Fitting an antibody Fv to a Streptomyces YjfA family protein

This site mixes chemistries: arginines and a tryptophan on strands, bordered by loops carrying acids, aromatic rings and small polar residues. A binder has to cover the hydrophobic surface without leaving charges or backbone groups stranded. The target is a YjfA family protein from Streptomyces, possibly just one domain of it. Every structure and binding outcome here comes from computation, not measurement.

Target sequence: MLLAALLAVTGHGWTASGPGAVAALSAPSAAAFHVGCTGSACDGLDPGVEKCGVEPKTLLHTQIRSGFGLEIRYSPMCRAAWARVWSTSLGDILSFTVPGGPTQSVTVARPSDTTGFVYTDLVAVVGRASRLTACLRGPAQAPRCFSAPAP

Starting Fv: VH: QVQLVQSGAEVKKPGSSVKVSCKASGGTSSNLDVSWVRQAPGQGLEWMGGILQGHFDINYAQKFQGRVTITADESTSTAYMELSSLRSEDTAVYYCARELFYKPPTTGIIFLLIDIWGQGTTVTVSS VL: QSALTQPASVSASPGQSITISCTGTSSDVELLDFVSWYQQHPGKAPKLLIFDVSKRPSGVSHRFSGSKSGNTASLTISGLQAEDEADYYCSSKEGIDRFVFGTGTKVTVL

In silico complex, binder last:
């Protein structure tokens, strides 16, 4: 008799850890909002407008001492990623690439951009992508690039 | 001189939800970046999560993931925090606090700090 | 379990100096790069006292000073006064946009 299968079903329920199986207890906050895009439909869209910035995973975080900081952010709900930088200078260009997808770029164009975050539009993270790459390039400088494995 | 004004005290039953508001008033208006911090009776400060409205980036402390929802209404300069599935240990004062970007003139390395706090909202969870 | 540990209480007489420690318990090398301190009187909201390790907002007494050495930040209150009796919290970042508060220290003026 497959008693082990019956015990797994009966013993699992509420007390184990299967929070995925206990949707009623964990659902209210995460399930209460909807993202504006998913997958390749996100390409070139704004992560804030599409609500992909809610509880994103940080795939890469780096802070250059006496320099800029950079992150690659991923939304599991959107299945898309973007890059952001801070402590930048006017004329800096942030670019973000997922293999097989478009390159998104943004320029630090205004003084107010240097006092907070600057971020790219979204790129879908497709199943074959192995690495995600963000680069910051100052005027007349070589780009400085950082990569993370796909989630 | 920005002030953060929170909604009034609430008494809730276990298993219900509470939604606390935090409205910015005074000073020059811009998007309100907000942290939510709670303090149980006789206990310390506990960061719950925050929102950076400029690009709608919302982060929750791991302890509250799945129960907390932070939202904002830019048109009214109001942030909200909703905590669901309330239990007696959720009895606390809930604060909103402004997050501010600071750029030191000497280093130019930007960081965020919490500078201005709302008055707090007492939430009591009792049967 | 906060990543920032403080002594539970410190006491001294008026006019004396006290130091409150805030020790990182994480291997995160950025944990104490940007430390803030908050003062909270009973029944009141916290108030920013020190930011960026040692900087005072305008209106904060020079009796309050902050420093950092290794994995420990410190708040010093010199010339202790009765109104300094309050709870004190350090705070720092876990990443650019996540915060952690220290365990808190009750200061008693004898």
């Amino acid at each position: 008799m497959l008693l082990a299968a019956l015990l797994a079903v009966t013993g699992h329920g509420w007390t184990a850890s299967g929070p995925g199986a206990v949707a009623a207890l964990s659902a209210p906050s995460a399930a209460a909002f909807h993202v504006g895009c998913t997958g390749s439909a996100c390409d070139g869209l704004d992560p804030g407008v599409e609500k992909c910035g809610v509880e994103p995973k940080t795939l890469l975080h780096t802070q250059i001492r006496s320099g800029f900081g950079l992150e690659i952010r991923y939304s599991p709900m959107c299945r898309a990623a973007w890059a952001r930088v801070w402590s930048t200078s006017l004329g800096d260009i942030l670019s973000f690439t997922v293999p097989g997808g478009p390159t998104q770029s943004v320029t630090v164009a205004r003084p107010s951009d240097t006092t907070g975050f600057v971020y790219t539009d979204l790129v879908a993270v497709v199943g074959r992508a192995s690495r995600l790459t963000a680069c910051l390039r100052g005027p007349a400088q070589a780009p400085r690039c950082f990569s993370a494995p796909a989630p | 001189q920005v002030q953060l004004v929170q909604s009034g005290a609430e008494v809730k039953k276990p298993g219900s939800s509470v939604k606390v508001s935090c409205k910015a008033s005074g000073g020059t208006s811009s998007n309100l970046d907000v942290s939510w911090v709670r303090q149980a009776p006789g206990q310390g400060l506990e960061w719950m999560g925050g929102i950076l409205q400029g690009h709608f980036d919302i982060n929750y402390a791991q302890k509250f993931q799945g129960r907390v929802t932070i939202t904002a209404d830019e048109s009214t300069s109001t942030a909200y925090m909703e905590l669901s599935s309330l239990r007696s240990e959720d009895t606390a004062v809930y604060y909103c606090a402004r997050e501010l970007f600071y750029k030191p003139p000497t280093t130019g390395i930007i960081f965020l700090l919490i500078d201005i706090w709302g008055q707090g909202t007492t939430v009591t969870v009792s049967s | 379990q906060s990543a920032l540990t403080q002594p539970a209480s410190v006491s001294a007489s008026p006019g004396q100096s006290i130091t409150i420690s805030c020790t990182g318990t994480s291997s995160d090398v950025e944990l104490l790069d940007f430390v803030s301190w908050y003062q909270q009187h009973p029944g009141k909201a916290p108030k920013l006292l020190i930011f960026d390790v040692s900087k005072r907002p305008s209106g904060v007494s020079h009796r309050f000073s902050g420093s950092k050495s290794g994995n420990t930040a410190s708040l010093t209150i010199s010339g202790l006064q009765a109104e300094d009796e309050a709870d004190y919290y350090c705070s720092s970042k876990e990443g650019i946009d996540r915060f952690v508060f220290g365990t808190g220290t009750k200061v008693t003026v004898l």

Numbering is sequential along each chain, not an antibody scheme. At the start, heavy-chain CDR-H2 runs along target residues Gly53 to Glu55 and pairs Asp57 with target Arg73 and Arg84. CDR-H3 lies around target Ser87 and Thr114 to Phe117, while light-chain Ile96 rests on target Trp86 and Phe117. Each step mutates the template, meaning the best design so far, and is judged against it.

Step 1. If I had to sum up the prediction for heavy-chain F56M in a word, it'd be better. This CDR-H2 phenylalanine lies against target Gly48, whereas methionine reaches Pro47 and Tyr119, probably because a flexible side chain fits there more easily. The Fv resettles, with heavy-chain Gln53 and Asp57 replacing His55 against target Tyr119, although heavy-chain Asn59 and Lys103 lose hydrogen bonds. This becomes the template.

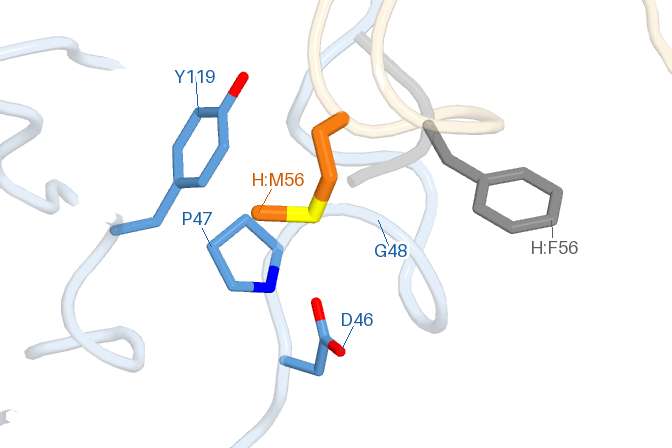
Heavy-chain F56M, with the old side chain gray, the new one orange, and target Asp46, Pro47, Gly48 and Tyr119 blue. Throughout, dashed lines are the polar contacts of just the one model drawn; the discussion ignores those that don't recur across predictions.

Step 2. Upon heavy-chain K103S, the complex is predicted to form far less readily. The CDR-H3 lysine only grazes target Thr88 and Thr114, and serine makes no lasting contact. Heavy-chain Asp57 also lets go of target Tyr119. So slight a contact hardly explains the drop, but length or positive charge may matter here. Lysine stays.

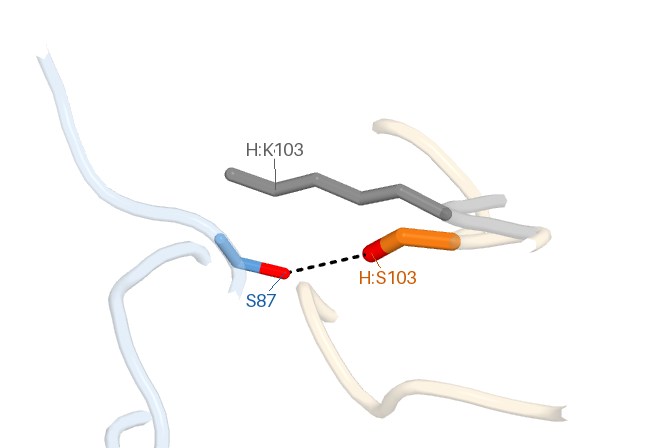
Heavy-chain K103S near target Ser87, with the old binder laid onto the new pose.

Step 3. Once heavy-chain N59K is made, the modelled interaction is badly undermined. The CDR-H2 asparagine brushes target Glu55, Pro56 and Arg73. Lysine holds none of them, and heavy-chain Gln53 and Asp57 lose target Tyr119. I suspect a positive charge is unwelcome so near that arginine. The template stands.

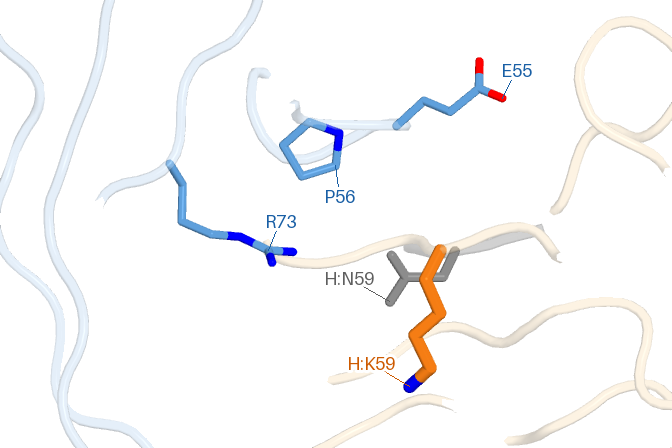
Heavy-chain N59K beside target Glu55, Pro56 and Arg73.

Step 4. Heavy-chain D57N, F101Y and K103R together are predicted to be far worse. Asn57 trades the salt bridges to target Arg73 and Arg84 for a hydrogen bond to Arg84, and moves from Tyr119 to Phe117. Heavy-chain Tyr101 keeps target Thr115 and Gly116 but loses Phe117, while heavy-chain Arg103 bonds to the target's Thr114 backbone. The lost charge is my first suspect, but the three effects can't be separated. None is kept.

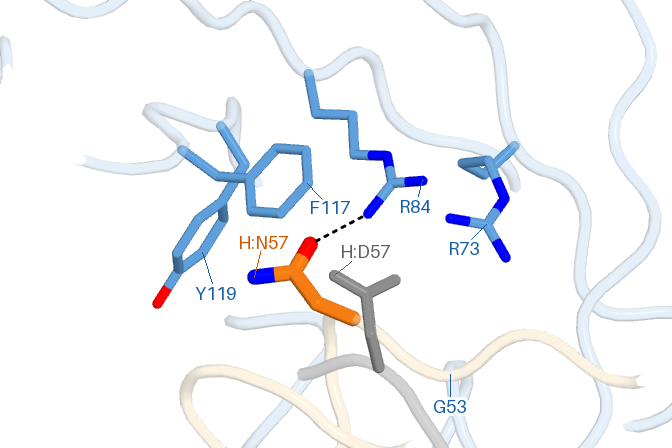
Heavy-chain D57N with target Gly53, Arg73, Arg84, Phe117 and Tyr119.

Step 5. With heavy-chain F101M, the computed complex forms much less readily. The CDR-H3 phenylalanine spans target Thr115, Gly116 and Phe117, and methionine gives up Thr115. The Fv moves, pulling heavy-chain Met56 off target Pro47 and Tyr119. A broad, nonpolar ring seems to suit this stretch, and phenylalanine stays.

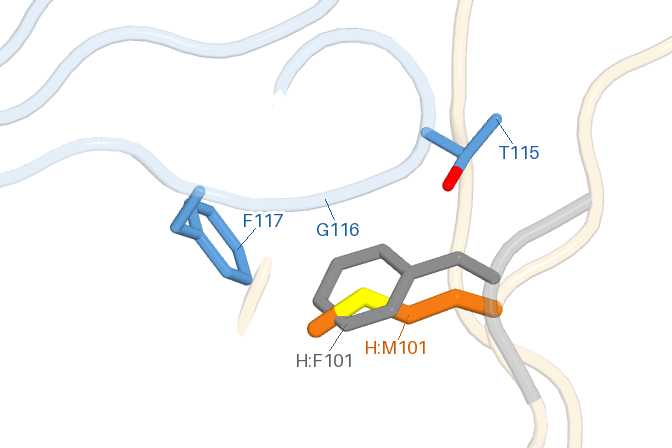
Heavy-chain F101M against target Thr115, Gly116 and Phe117.

Step 6. Once heavy-chain F101R and I110S and light-chain I96Y are made, the predicted interaction is severely weakened. The variant can't be placed reliably, so there are no new contacts to read. The original side chains together cover target Trp86, Ser87 and Thr115 to Phe117, and making them all more polar plausibly spoils that hydrophobic packing. The set is dropped.

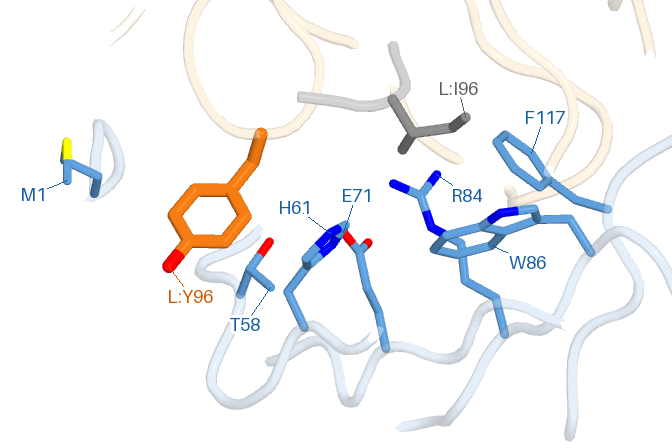
Light-chain I96Y near target His61, Glu71, Arg84, Trp86 and Phe117, with the variant laid onto the earlier design's pose.

Step 7. For heavy-chain G108L, I110R and L112Y, the predicted verdict is far worse. In the template, Gly108 and Ile110 bond through their backbones to target Ser87, Ile110 also leans on target Trp86 and Thr115, and heavy-chain Leu112 skims target Phe117. The variant's binding geometry is too uncertain to interpret. Added bulk and charge may crowd this part of CDR-H3, and the template is unchanged.

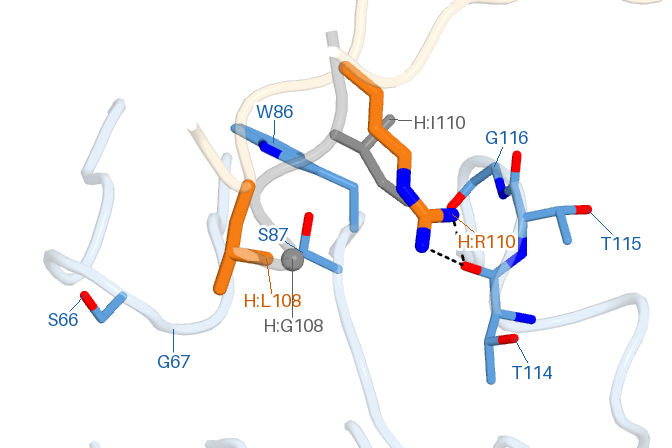
Heavy-chain I110R and G108L near target Ser66, Trp86, Ser87 and Thr115.

Step 8. Upon heavy-chain K103R and I110L with light-chain F34Y, the complex is expected to form more readily. Where lysine only grazed, heavy-chain Arg103 hydrogen-bonds to the backbone of target Ser87, Thr88 and Thr114, a natural job for a guanidinium group. Heavy-chain Leu110 keeps target Trp86, Thr115 and the backbone bond to Ser87, while its packing moves from Ser87 to Gly116. Light-chain position 34, in CDR-L1, has no persistent contact before or after. The arginine is an appealing explanation, but nothing isolates it, and it was also in the set dropped at step 4. All three enter the template.

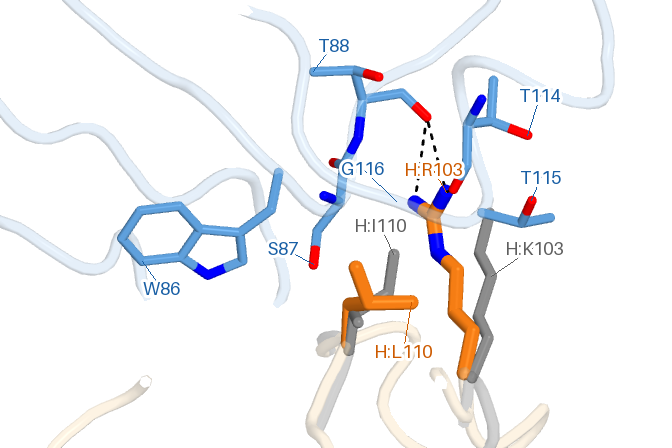
Heavy-chain I110L and K103R with target Trp86, Ser87, Thr88 and Thr114 to Gly116.

Step 9. Once heavy-chain M56F restores the original residue, the modelled interaction is weakened. The ring leaves target Pro47 and Tyr119 for Gly48, Lys51 and Val54. As the Fv moves, heavy-chain Gln53 loses its hold on target Phe117 and Tyr119. This agrees with step 1 and suggests that methionine helps seat the whole loop, so it stays.

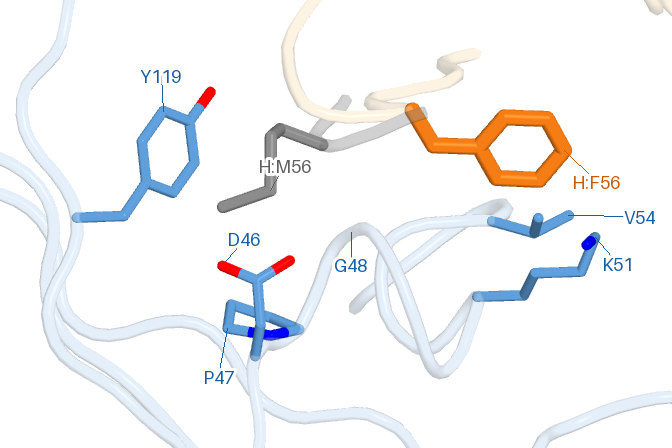
Heavy-chain M56F among target Pro47, Gly48, Lys51, Val54 and Tyr119.

Step 10. Heavy-chain F101M, now on the newer template, is predicted to be far worse. Methionine again misses target Thr115. Heavy-chain Gln53 loses its packing with target Phe117 and Tyr119, and heavy-chain Arg103 its bond to target Ser87. New CDR-H3 contacts with target Gln63 and Ser66 don't compensate. The preference for phenylalanine holds in both backgrounds, and it is retained.

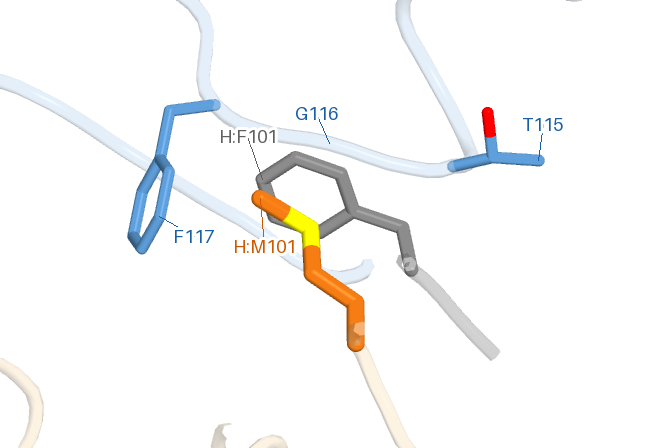
Heavy-chain F101M beside target Thr115, Gly116 and Phe117.

Step 11. Upon heavy-chain G108N, the predicted complex forms far less readily. The backbone bond to target Ser87 survives, heavy-chain Ile109 gains target Gln63, and heavy-chain Gln65 loses its bond to target Glu55. These changes explain little. CDR-H3 may need glycine's small size or backbone freedom here, which would also fit step 7. Glycine stays.

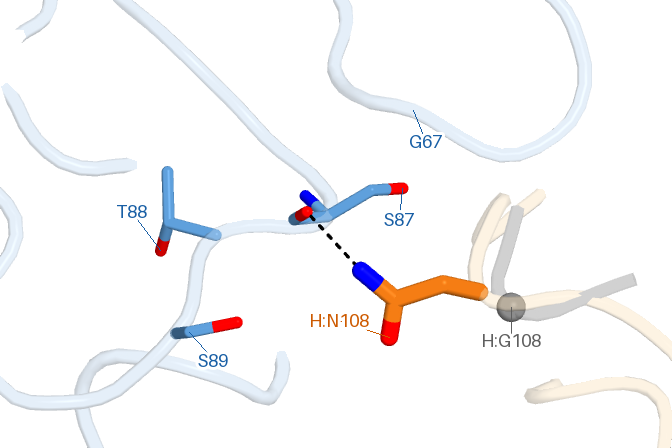
Heavy-chain G108N near target Gly67, Ser87, Thr88 and Ser89.

Step 12. Once heavy-chain D57Y is made, the computed interaction is greatly undermined. Aspartate pairs with target Arg73 and Arg84 and bonds to Tyr119, whereas tyrosine merely brushes Gly53 and Arg84. The Fv shifts, and heavy-chain Gln53 loses target Phe117 and Tyr119. Together with step 4, this points to a need for a compact negative charge. Aspartate remains.

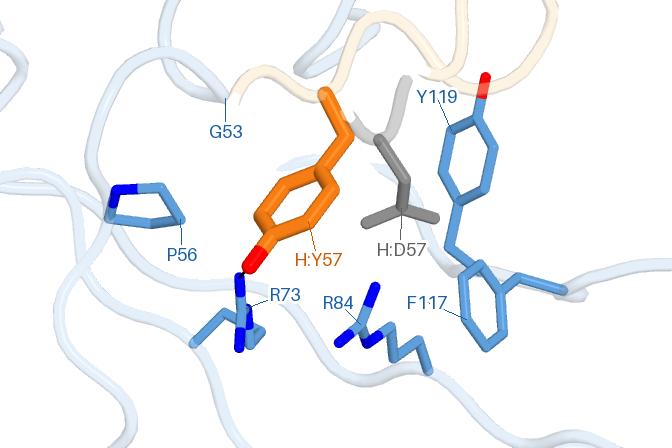
Heavy-chain D57Y with target Gly53, Arg73, Arg84, Phe117 and Tyr119.

Step 13. If I had to sum up heavy-chain Q53L and M56F with light-chain E30D, I'd say far worse, as modelled. Heavy-chain Gln53 bonds to the target's Phe117 backbone and lies against Phe117 and Tyr119; leucine can't make that bond and loses contact. Heavy-chain Phe56 sits as in step 9, and neither acid at light-chain position 30 engages the target consistently. M56F alone cost less, so the other mutations probably add to the damage. None is adopted.

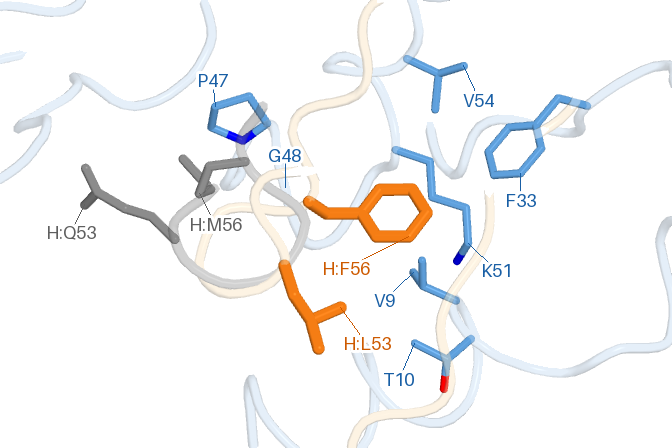
Heavy-chain M56F and Q53L near target Phe33, Pro47, Gly48, Lys51 and Val54.

Step 14. With heavy-chain I109T, the complex is expected to form much less readily. Both side chains only skim target Gln63, Ser66, Gly67 and Ser87, so local contacts don't account for it. The Fv does move, detaching heavy-chain Gln53 from target Phe117 and Tyr119. Isoleucine may support the shape of CDR-H3, and it is kept.

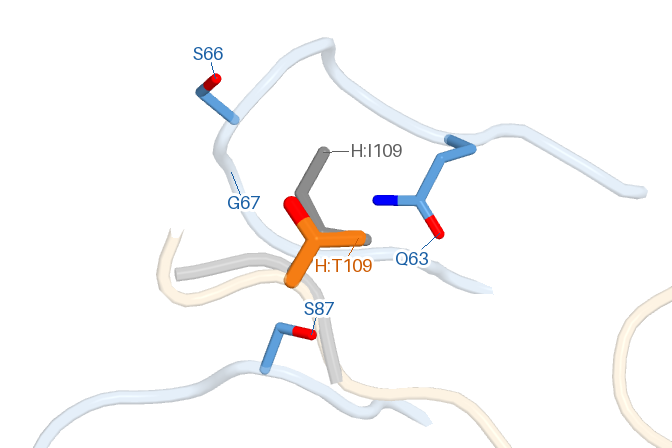
Heavy-chain I109T near target Gln63, Ser66, Gly67 and Ser87.

Step 15. Once heavy-chain F101K, I109Q and L110W are made, the predicted interaction is severely undermined. No dependable arrangement emerges for the complex. Phe101 and Leu110 had covered target Trp86 and Thr115 to Phe117, with heavy-chain Ile109 at the margin. Added charge, polarity or bulk could each be responsible. The template stands.

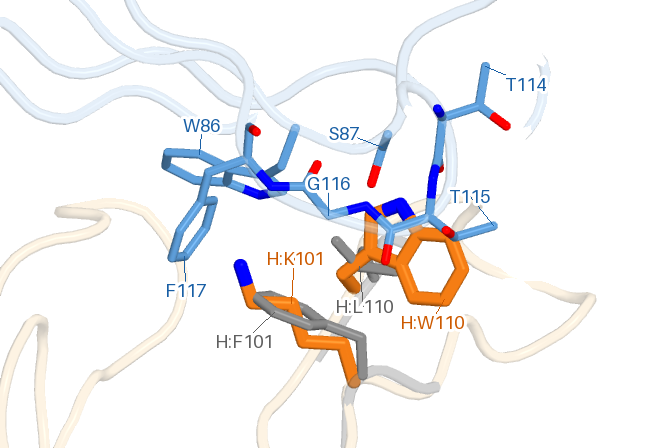
Heavy-chain L110W and F101K near target Trp86, Ser87 and Thr114 to Phe117, with the variant laid onto the earlier design's pose.

Step 16. Heavy-chain I58T, T107A and G108V come out far worse in the prediction. In CDR-H2, Thr58 keeps the backbone pairing with target Gly53 and loses that with Glu55, while adding bonds to Gly53, Val54 and Arg73. Heavy-chain Ala107 gives up a faint contact with target Ser66, and heavy-chain Val108 rests on that serine instead of bonding to target Ser87. Losing the glycine could be enough, given step 11, though the others may contribute. All are discarded.

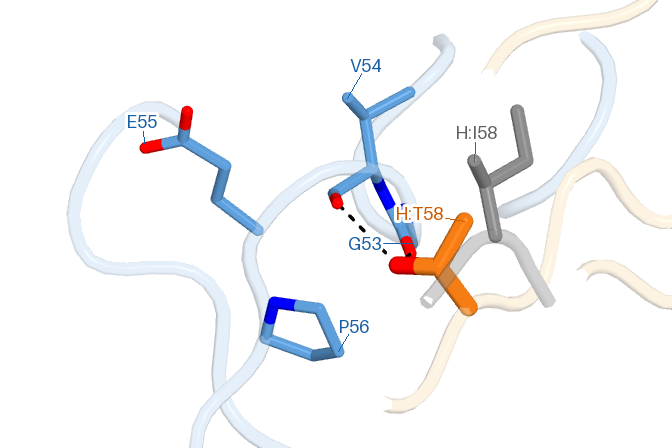
Heavy-chain I58T along target Gly53, Val54, Glu55 and Pro56.

Step 17. Upon heavy-chain L110N, the modelled complex forms far less readily. The backbone bond to target Ser87 remains, but the packing with Trp86, Thr115 and Gly116 goes. The Fv shifts, and heavy-chain Arg103 loses its bond to target Ser87. Asparagine is close to leucine in size, so hydrophobic character is probably what counts. Leucine stays.

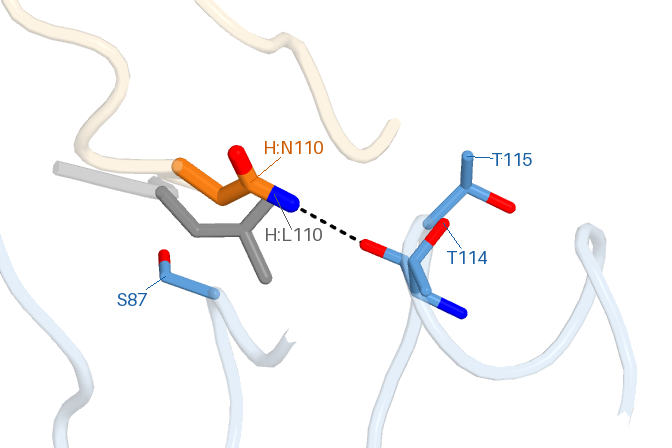
Heavy-chain L110N near target Ser87, Thr114 and Thr115, with the old binder laid onto the new pose.

The best design overall is the template from step 8, carrying heavy-chain F56M, K103R and I110L and light-chain F34Y. It is predicted to bind far better than the starting Fv, and its interface is modelled with confidence.

Final Fv: VH: QVQLVQSGAEVKKPGSSVKVSCKASGGTSSNLDVSWVRQAPGQGLEWMGGILQGHMDINYAQKFQGRVTITADESTSTAYMELSSLRSEDTAVYYCARELFYRPPTTGILFLLIDIWGQGTTVTVSS VL: QSALTQPASVSASPGQSITISCTGTSSDVELLDYVSWYQQHPGKAPKLLIFDVSKRPSGVSHRFSGSKSGNTASLTISGLQAEDEADYYCSSKEGIDRFVFGTGTKVTVL

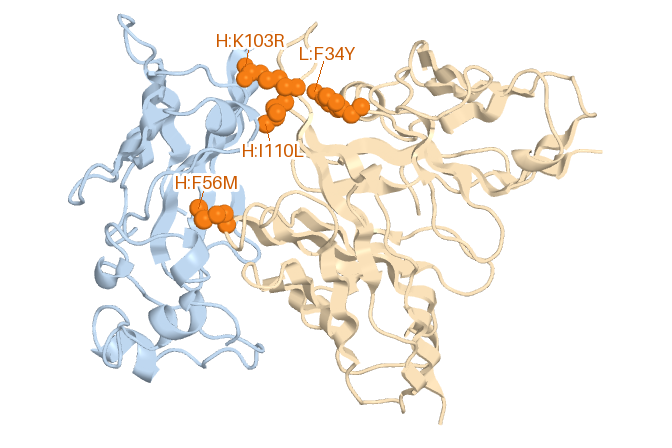
The whole final complex, with the target pale blue, the binder pale orange and the side chains that differ from the start as orange spheres.

In CDR-H2, the predictions favor aspartate at heavy-chain 57 for target Arg73 and Arg84, and a flexible methionine at heavy-chain 56 for target Pro47 and Tyr119. Heavy-chain Gln53 lies against target Phe117 and Tyr119, contacts that many weaker variants lose, and heavy-chain Ile58 pairs with the target's Gly53 and Glu55 backbone.

In CDR-H3, they favor phenylalanine at heavy-chain 101 and leucine or isoleucine at 110, covering target Trp86 and Thr115 to Phe117. Heavy-chain 103 suits a long basic side chain, with arginine reaching the target's backbone, while heavy-chain 108 and 109 do best as glycine and isoleucine. Light-chain Ile96 extends the hydrophobic cover, and light-chain Asp97 and Arg98 pair with the target's arginines and Glu55 respectively, though none of these light-chain residues was tested alone.

Among heavy-chain mutations, the predictions argue against removing the charge at 57, placing lysine at 59, shortening 103, adding a side chain at 108, or putting polar residues at 101, 109 or 110.